# Substitutions in an antibody Fv against Marinomonas YfcL

The target, the YfcL protein from Marinomonas: MTLNFSERADQLTDQLRIIEHESHDSDELFYCAYILGLLGLHSSVEGDGSLTFDQYFYNELQATISAENLTEEDRAAINTLWKKVTT

The starting Fv: VH: QVQLQQSGPRLVRPSQTLSLTCAISGDSITSERKAWSWIRQSPSRGLEWLGRTHYSSKWKNKYAVSVESRITVNPDTSRNQFTLQLNSVTPEDTALYYCARGDGGEGHKFVFEYWGQGTLVTVSS VL: QSALTQPASVSGSPGQSITISCTGTSSSIGIGKFVHWYQQHPDKAPKVLLYEASNRASGVSSRFSGSKSGNTASLTISGLQAEDQADYHCQSMINVRNIVFGGGTKLTVL

Modelled complex:
Amino acid sequence: MTLNFSERADQLTDQLRIIEHESHDSDELFYCAYILGLLGLHSSVEGDGSLTFDQYFYNELQATISAENLTEEDRAAINTLWKKVTT
Amino acid sequence: QVQLQQSGPRLVRPSQTLSLTCAISGDSITSERKAWSWIRQSPSRGLEWLGRTHYSSKWKNKYAVSVESRITVNPDTSRNQFTLQLNSVTPEDTALYYCARGDGGEGHKFVFEYWGQGTLVTVSS
Amino acid sequence: QSALTQPASVSGSPGQSITISCTGTSSSIGIGKFVHWYQQHPDKAPKVLLYEASNRASGVSSRFSGSKSGNTASLTISGLQAEDQADYHCQSMINVRNIVFGGGTKLTVL
């Protein structure tokens, strides 16, 4: 059975909390907090069946990081962390 | 008990290099998830973060864009301290300078929980 | 001009409640961003009051509370006391190279 959006968001949140707990890099902690905040925002969205949560959230993440005052280093690190938590 | 102890007041002439030292007790400069920052305060600019160093497999530094061409923050693990070096100072660099520990602990903190007592720096000809 | 906007001053009488605002943008106070509050008495270093908008630091009175909505964070002090007279600063992190403070708010207790 495929996880619904809230269940998958919770699963990703838990995995990201593990990465955060095990991290010894202050910069990575900022990126963890960034993705955690957005996961919380999007966890209550109900899908229409056309996308998995990971596909939906990736699109929202790209839109958000491109619109905000972030450096290219930040954007790259956020995407690397997303890939790490989803694999 | 974590304490940050700073050097005393400085009078520096324009174009010279400002150097300040912050000694750490009750913690290690290589502590995980911590960052060691310099922050200054002036009436015209308020509190202004200048830069930090932190240890994560190697030393990493981040500097505010406004001072990045002039600033260096150096850790000294043998003395458990870190220094600020700010080159080519002008009267605009006159301020009260603080060292502070940024706590990146679990969650999305980056709070400055421990501060030094402050060092008054005057840049005057 | 600070990236975080605070009122320059606020005042209140002993026993009253006051609120200090800190307004930024989506990059400073928006989603995925955090804000902290500091109290600074004259000739003293700042002392953390609240972290992550609403969590009290160790030893901080429950009279201090905070919230965040949209791009604005608020610090509320209830039951004002004379020792609350101080400067109050908000702080956030826009990116790993840009930690910002508000311009500060001077609270006067009448």

The site on YfcL is largely helical. It combines a hydrophobic patch around Leu29, Phe30 and Tyr34 with acidic residues such as Asp25, Asp27 and Glu73, and includes loops around His24 and Asn69.

Antibody residues are marked VH or VL, unmarked residues belong to the target, and numbering is sequential along each chain. All structures and outcomes here are computed, and no affinity is measured. Each mutant is compared with the reference, the best design so far.

## VH S56M

Q: What does methionine do in place of this CDR-H2 serine?

A: VH S56M leaves predicted binding about the same. Serine rests against Asp25, and methionine also reaches His24. Hydrogen bonds from VH Lys34 to Ser26 and VH His54 to Asp25 disappear, perhaps offsetting the added contact.

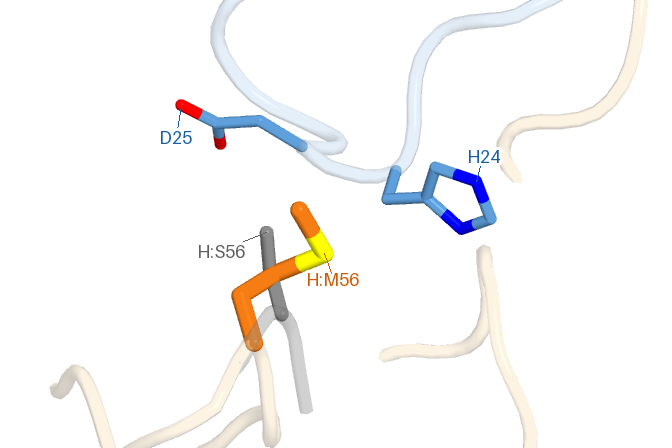
VH S56M beside His24 and Asp25, with the old side chain gray, the new one orange and target residues blue. Dashes in these pictures mark polar contacts in a single prediction; some don't hold up in repeat predictions, and the text doesn't count them.

## VH E106M

Q: How does a nonpolar replacement for this CDR-H3 glutamate fare?

A: VH E106M is predicted to make little difference. A hydrogen bond to His21 gives way to packing against the same residue, apparently an even trade.

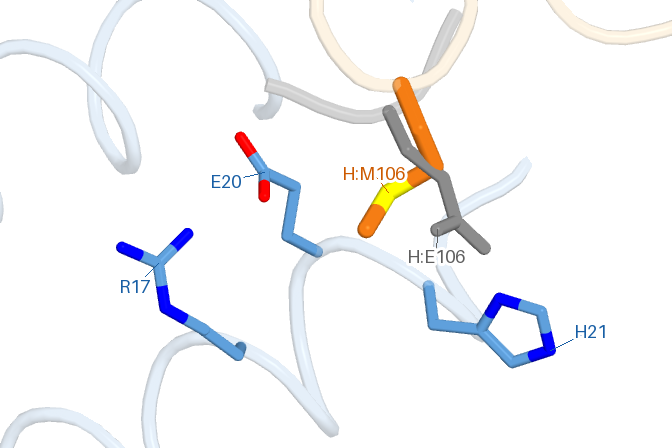
VH E106M with Arg17, Glu20 and His21.

## VH E106T

Q: And the shorter threonine?

A: Predicted binding holds steady with VH E106T. Threonine makes no lasting target contact, and the VH Lys34 bond to Ser26 also goes. The glutamate's bond to His21 therefore seems dispensable.

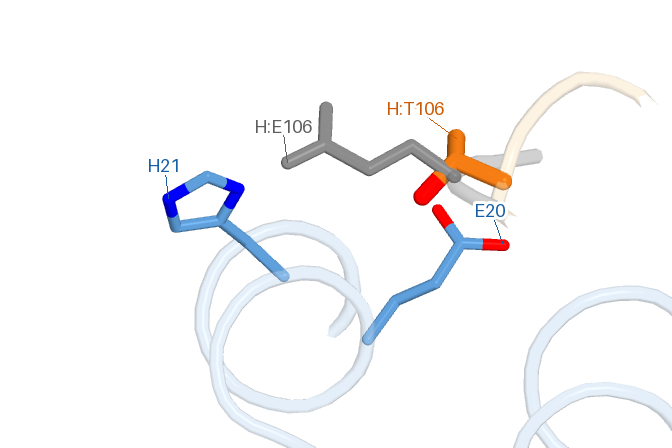
VH E106T with Glu20 and His21.

## VH S56Y

Q: What happens with an aromatic ring at VH 56?

A: VH S56Y has no clear effect on predicted binding. Like methionine, tyrosine lies against both His24 and Asp25, suggesting that this loop accommodates bulk without rewarding it.

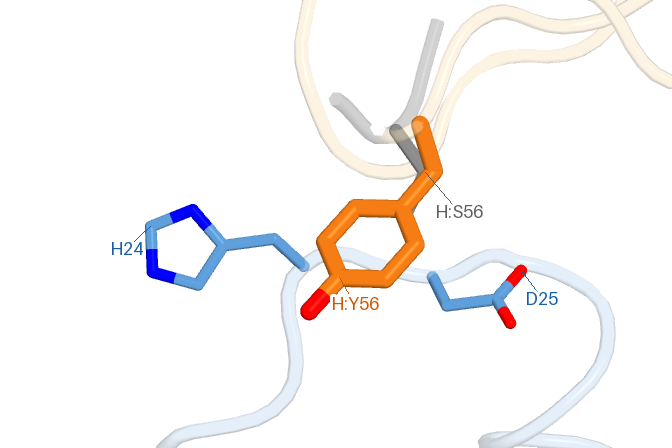
VH S56Y with His24 and Asp25.

## VH E32G

Q: What follows from removing this CDR-H1 side chain?

A: VH E32G is predicted to bind about as well as the reference. Glutamate leans on His24, whereas glycine only grazes it, so that packing probably contributes little.

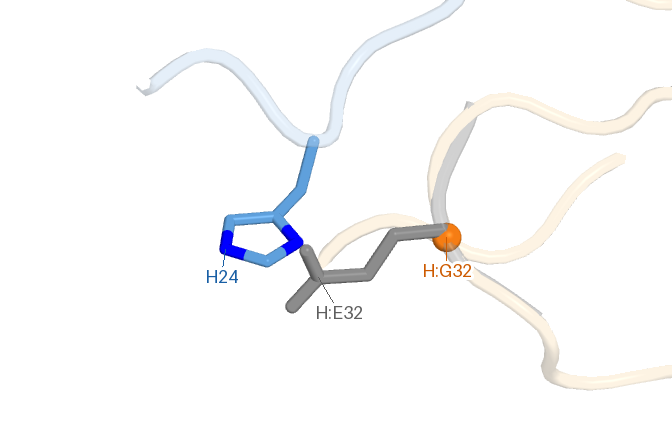
VH E32G with His24.

## VH S56N/VL N95Y

Q: How do substitutions in CDR-H2 and CDR-L3 combine?

A: VH S56N/VL N95Y is predicted to impair binding. In the reference, VH Ser56 touches Asp25, while VL Asn95 skims Phe30, Asp74 and the Asn69 to Thr71 loop. The mutant cannot be placed reliably. Tyrosine may crowd that loop, but neither substitution is tested alone.

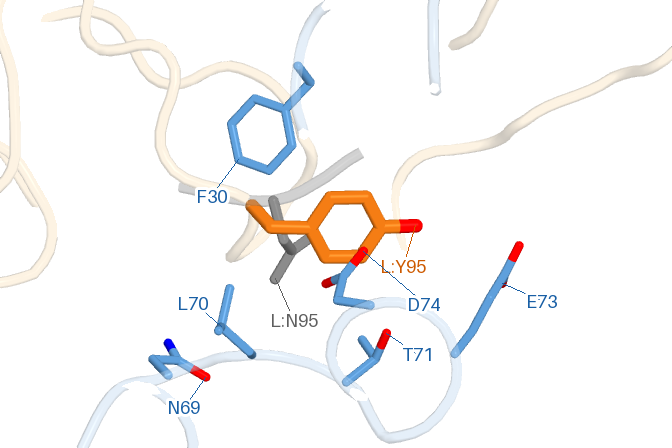
VL N95Y, overlaid on the reference pose, with Phe30, Asn69, Leu70 and Asp74.

## VH G107H

Q: What does histidine do in place of this CDR-H3 glycine?

A: VH G107H is predicted to improve binding, and the mutant becomes the reference. Neither residue holds a target contact, and the VH Lys34 bond to Ser26 is lost, so the contacts do not explain the gain. Replacing a flexible glycine might restrain the loop.

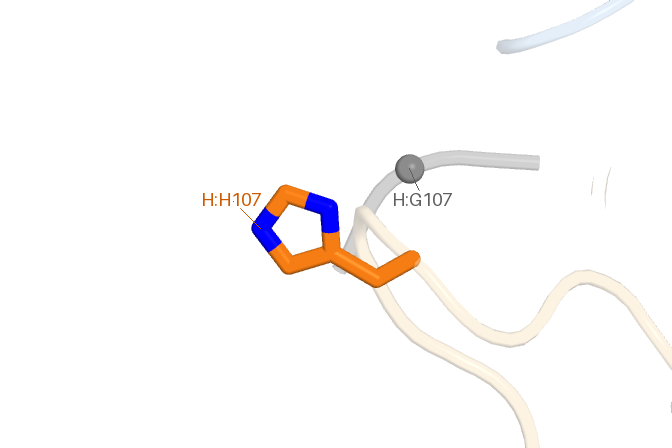
VH G107H, with the old binder overlaid on the new pose and no target residue close enough to draw.

## VL G32L

Q: What about leucine for a glycine in CDR-L1?

A: With VL G32L, predicted binding is essentially unchanged. Glycine brushes Ala33, Tyr34 and Gly37, while leucine packs against Phe30 and Tyr34. However, VL Lys33 loses its Tyr34 contact and Glu68 salt bridge, and VL Ser27 its bond to Asn69, which may cancel the benefit.

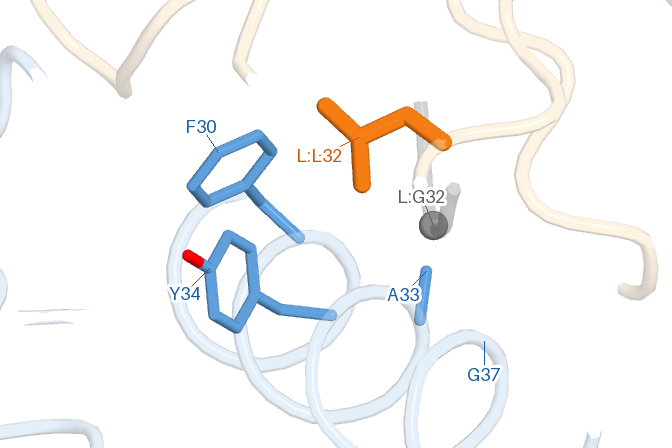
VL G32L with Phe30, Ala33, Tyr34 and Gly37.

## VL V96F

Q: How does a larger hydrophobic residue suit this CDR-L3 position?

A: VL V96F is predicted to impair binding. Valine nestles against Asp27, Phe30 and Tyr31, whereas the mutant has no dependable modelled pose. The ring is plausibly too large for the space.

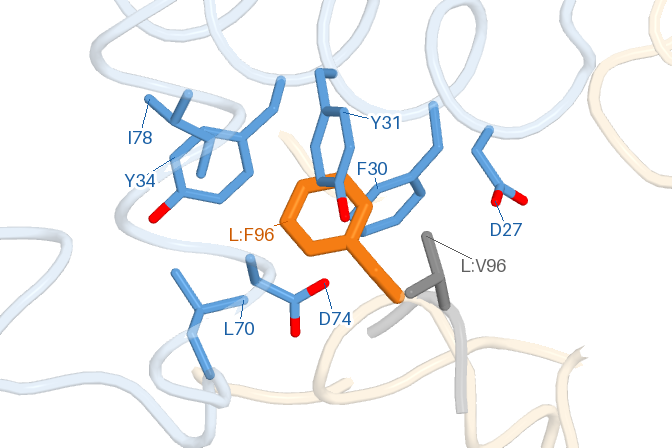
VL V96F, overlaid on the reference pose, with target residues including Asp27, Phe30 and Tyr31.

## VH H54Y/K109R

Q: What comes of exchanging one ring and one positive side chain for others?

A: VH H54Y/K109R is predicted to improve binding, and both substitutions are carried forward. Tyrosine keeps histidine's hydrogen bond to Asp25 and adds a bond and packing with Asp27. Arginine preserves lysine's salt bridge to Glu20 and reaches Ala33, though it approaches the positive Arg17. Either substitution, or both, could account for the gain.

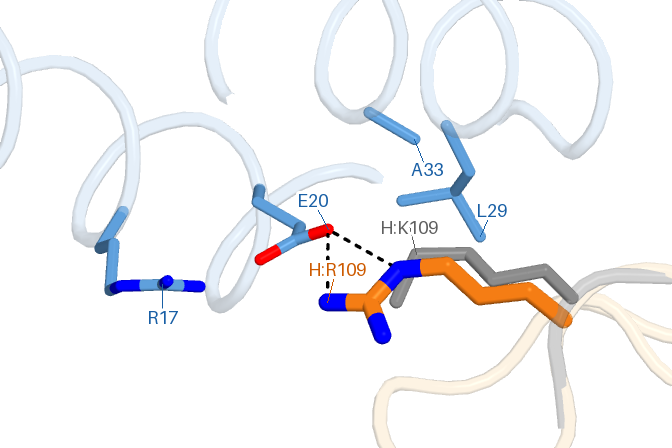
VH K109R with Arg17, Glu20, Leu29 and Ala33.

## VH R52H/Y54S

Q: What if two CDR-H2 side chains become shorter?

A: The prediction is that VH R52H/Y54S impairs binding. Histidine loses arginine's salt bridge to Asp27, and serine merely brushes Ser26 where tyrosine bonds to Asp25 and Asp27. Releasing these aspartates probably costs more than a new salt bridge from VL Arg97 to Asp74 returns.

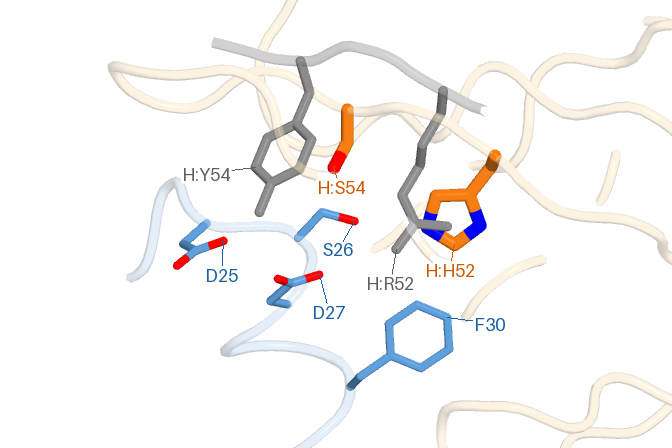
VH R52H/Y54S with Asp25, Ser26, Asp27 and Phe30.

## VL M93V

Q: How does compact valine compare with methionine in CDR-L3?

A: VL M93V is predicted to impair binding. Both residues touch Phe30, but CDR-L1 loses packing against Phe30, Leu38 and Asn69. The short, branched side chain may fill this region less well.

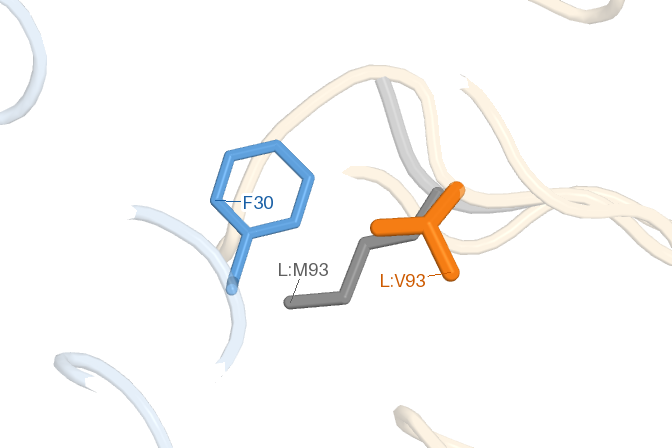
VL M93V with Phe30.

## VH V111A

Q: What does trimming a CDR-H3 valine do?

A: VH V111A is predicted to improve binding and joins the reference. Neither residue steadily touches the target, and hydrogen bonds to His21 and His24 vanish elsewhere. The contacts offer no explanation, although an effect on loop shape is possible.

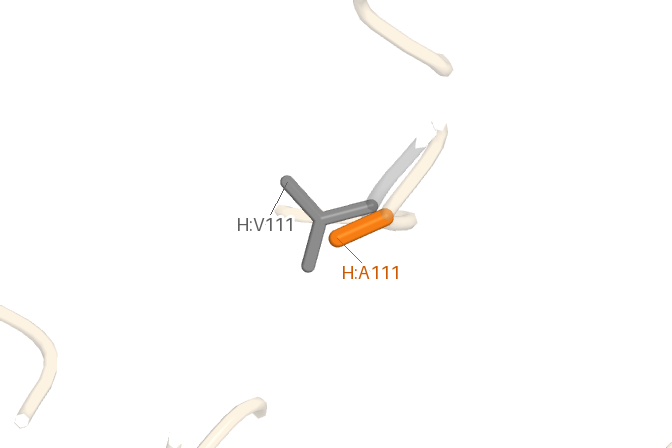
VH V111A, with no target residue close enough to draw.

## VH G104R/VL I94S

Q: What happens when CDR-H3 gains an arginine and CDR-L3 a serine?

A: VH G104R/VL I94S is predicted to impair binding severely. In the reference, the glycine just reaches Leu29 and the isoleucine rests on Asn69. The mutant yields no trustworthy pose. Crowding by arginine and lost isoleucine packing are both plausible and cannot be separated.

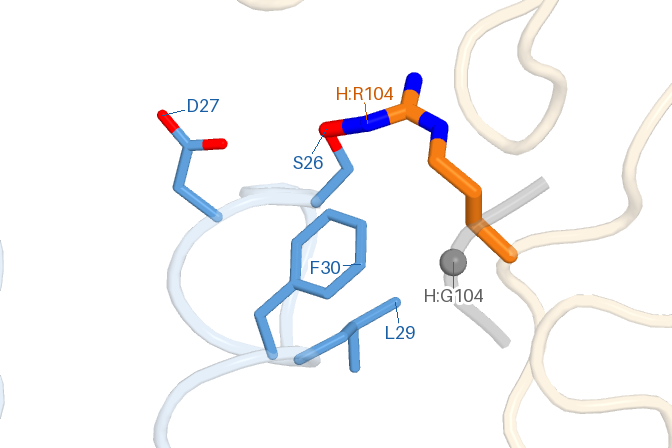
VH G104R with Ser26, Asp27, Leu29 and Phe30.

## VH Y55E/S56R

Q: How do neighboring opposite charges fare in CDR-H2?

A: Predicted binding is greatly impaired by VH Y55E/S56R. Arginine keeps serine's contact with Asp25 and adds a salt bridge, but glutamate loses tyrosine's light touch on His24, and VH Tyr54 no longer bonds to Asp25. A negative charge near this acidic surface may be unwelcome, or the pair may distort the loop.

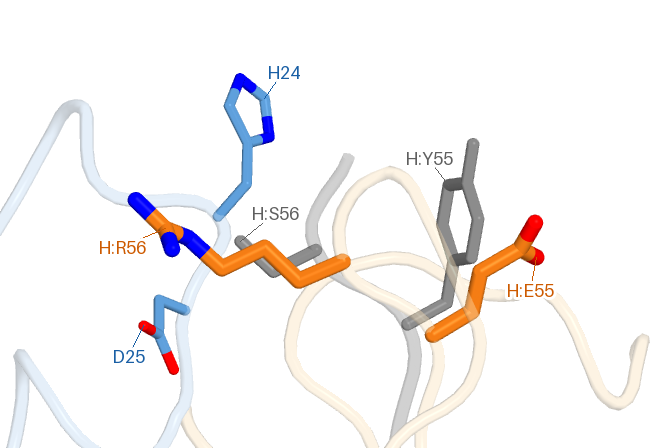
VH Y55E/S56R with His24 and Asp25.

## VL M93F

Q: What does an aromatic ring do at VL 93?

A: VL M93F is predicted to improve binding greatly, giving a new reference. Methionine meets only Phe30, while phenylalanine also covers Ala33 and Tyr34. The pose shifts: the backbones of VH Arg33 and VH Lys34 gain bonds to Ser26, while VH Arg52 loses its salt bridge to Asp27 and VH Tyr54 its bond to Asp25. Taken with the valine result, this suggests that the patch favors a broad hydrophobic partner.

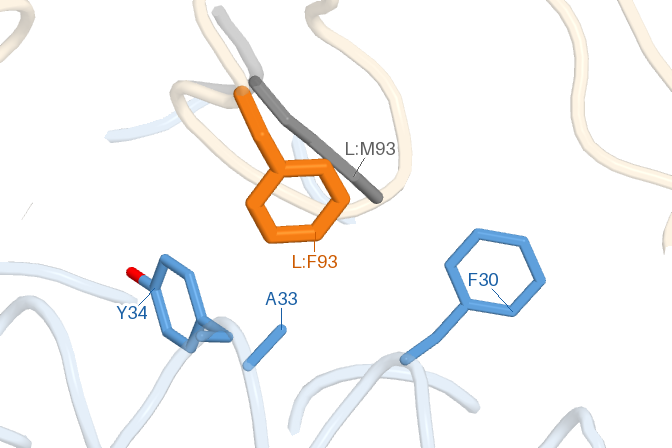
VL M93F with Phe30, Ala33 and Tyr34, the old binder overlaid on the new pose.

## VL N95K

Q: What about lysine near the acidic Glu68?

A: VL N95K is predicted to impair binding. Asparagine now hydrogen-bonds to Glu68 and fits against Tyr34 and Leu70. Lysine retains only the Leu70 contact and forms no salt bridge, so a compact polar group seems the better fit.

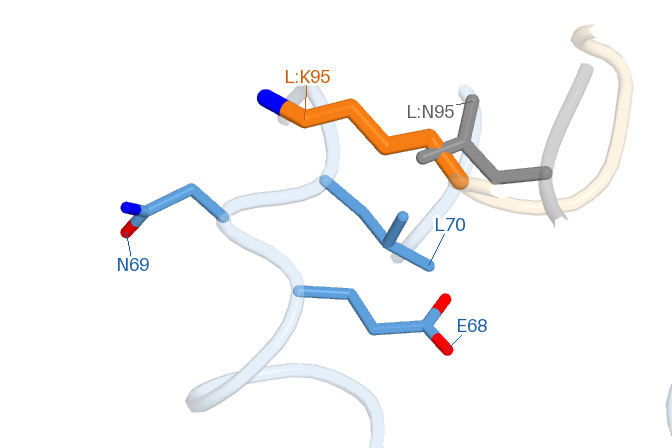
VL N95K with Glu68, Asn69 and Leu70, the old binder overlaid on the new pose.

## VH G105K/R109L

Q: What if a positive charge moves along CDR-H3?

A: Predicted binding is impaired with VH G105K/R109L. Leucine lies against Leu29, Phe30 and Ala33 but gives up arginine's salt bridge to Glu20. Lysine finds no stable partner where glycine skirts Glu20 and Leu29, and VL Phe93 loses contact with Phe30. These losses may outweigh the new packing, though neither substitution is isolated.

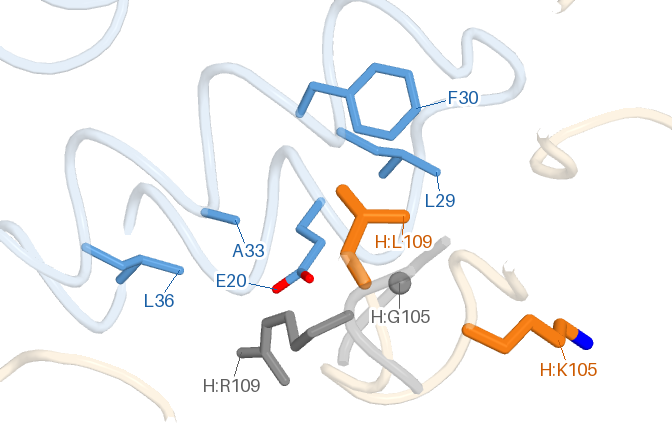
VH G105K/R109L with Glu20, Leu29, Phe30, Ala33 and Leu36.

## What YfcL wants from a binder

The best design carries VH H54Y/G107H/K109R/V111A and VL M93F. Its interface is modelled with confidence, and it is predicted to bind far better than the start.

Its sequence: VH: QVQLQQSGPRLVRPSQTLSLTCAISGDSITSERKAWSWIRQSPSRGLEWLGRTYYSSKWKNKYAVSVESRITVNPDTSRNQFTLQLNSVTPEDTALYYCARGDGGEHHRFAFEYWGQGTLVTVSS VL: QSALTQPASVSGSPGQSITISCTGTSSSIGIGKFVHWYQQHPDKAPKVLLYEASNRASGVSSRFSGSKSGNTASLTISGLQAEDQADYHCQSFINVRNIVFGGGTKLTVL

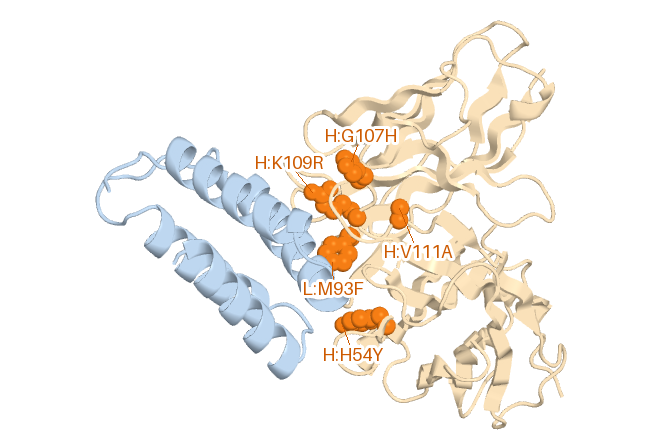
The whole final complex, with the target pale blue, the binder pale orange and side chains that differ from the start as orange spheres.

The predictions favor hydrophobic cover for Phe30, Ala33 and Tyr34, above all from phenylalanine at VL 93, with VH Phe110 and VL Val96 also meeting Phe30. Around this patch they favor polar partners for the acidic residues: VH Tyr54 for Asp27 and VH Arg109 for Glu20, which are supported as a pair, and VL Asn95 for Glu68. VH His107 and VH Ala111 appear to help indirectly, while VH 32, 56 and 106 tolerate the single substitutions tried.

The predictions argue against valine at VL 93, a large ring at VL 96 and lysine at VL 95. Paired substitutions also counsel caution about shortening VH 52 and 54, or adding charges to CDR-H2 and CDR-H3 without regard to fit.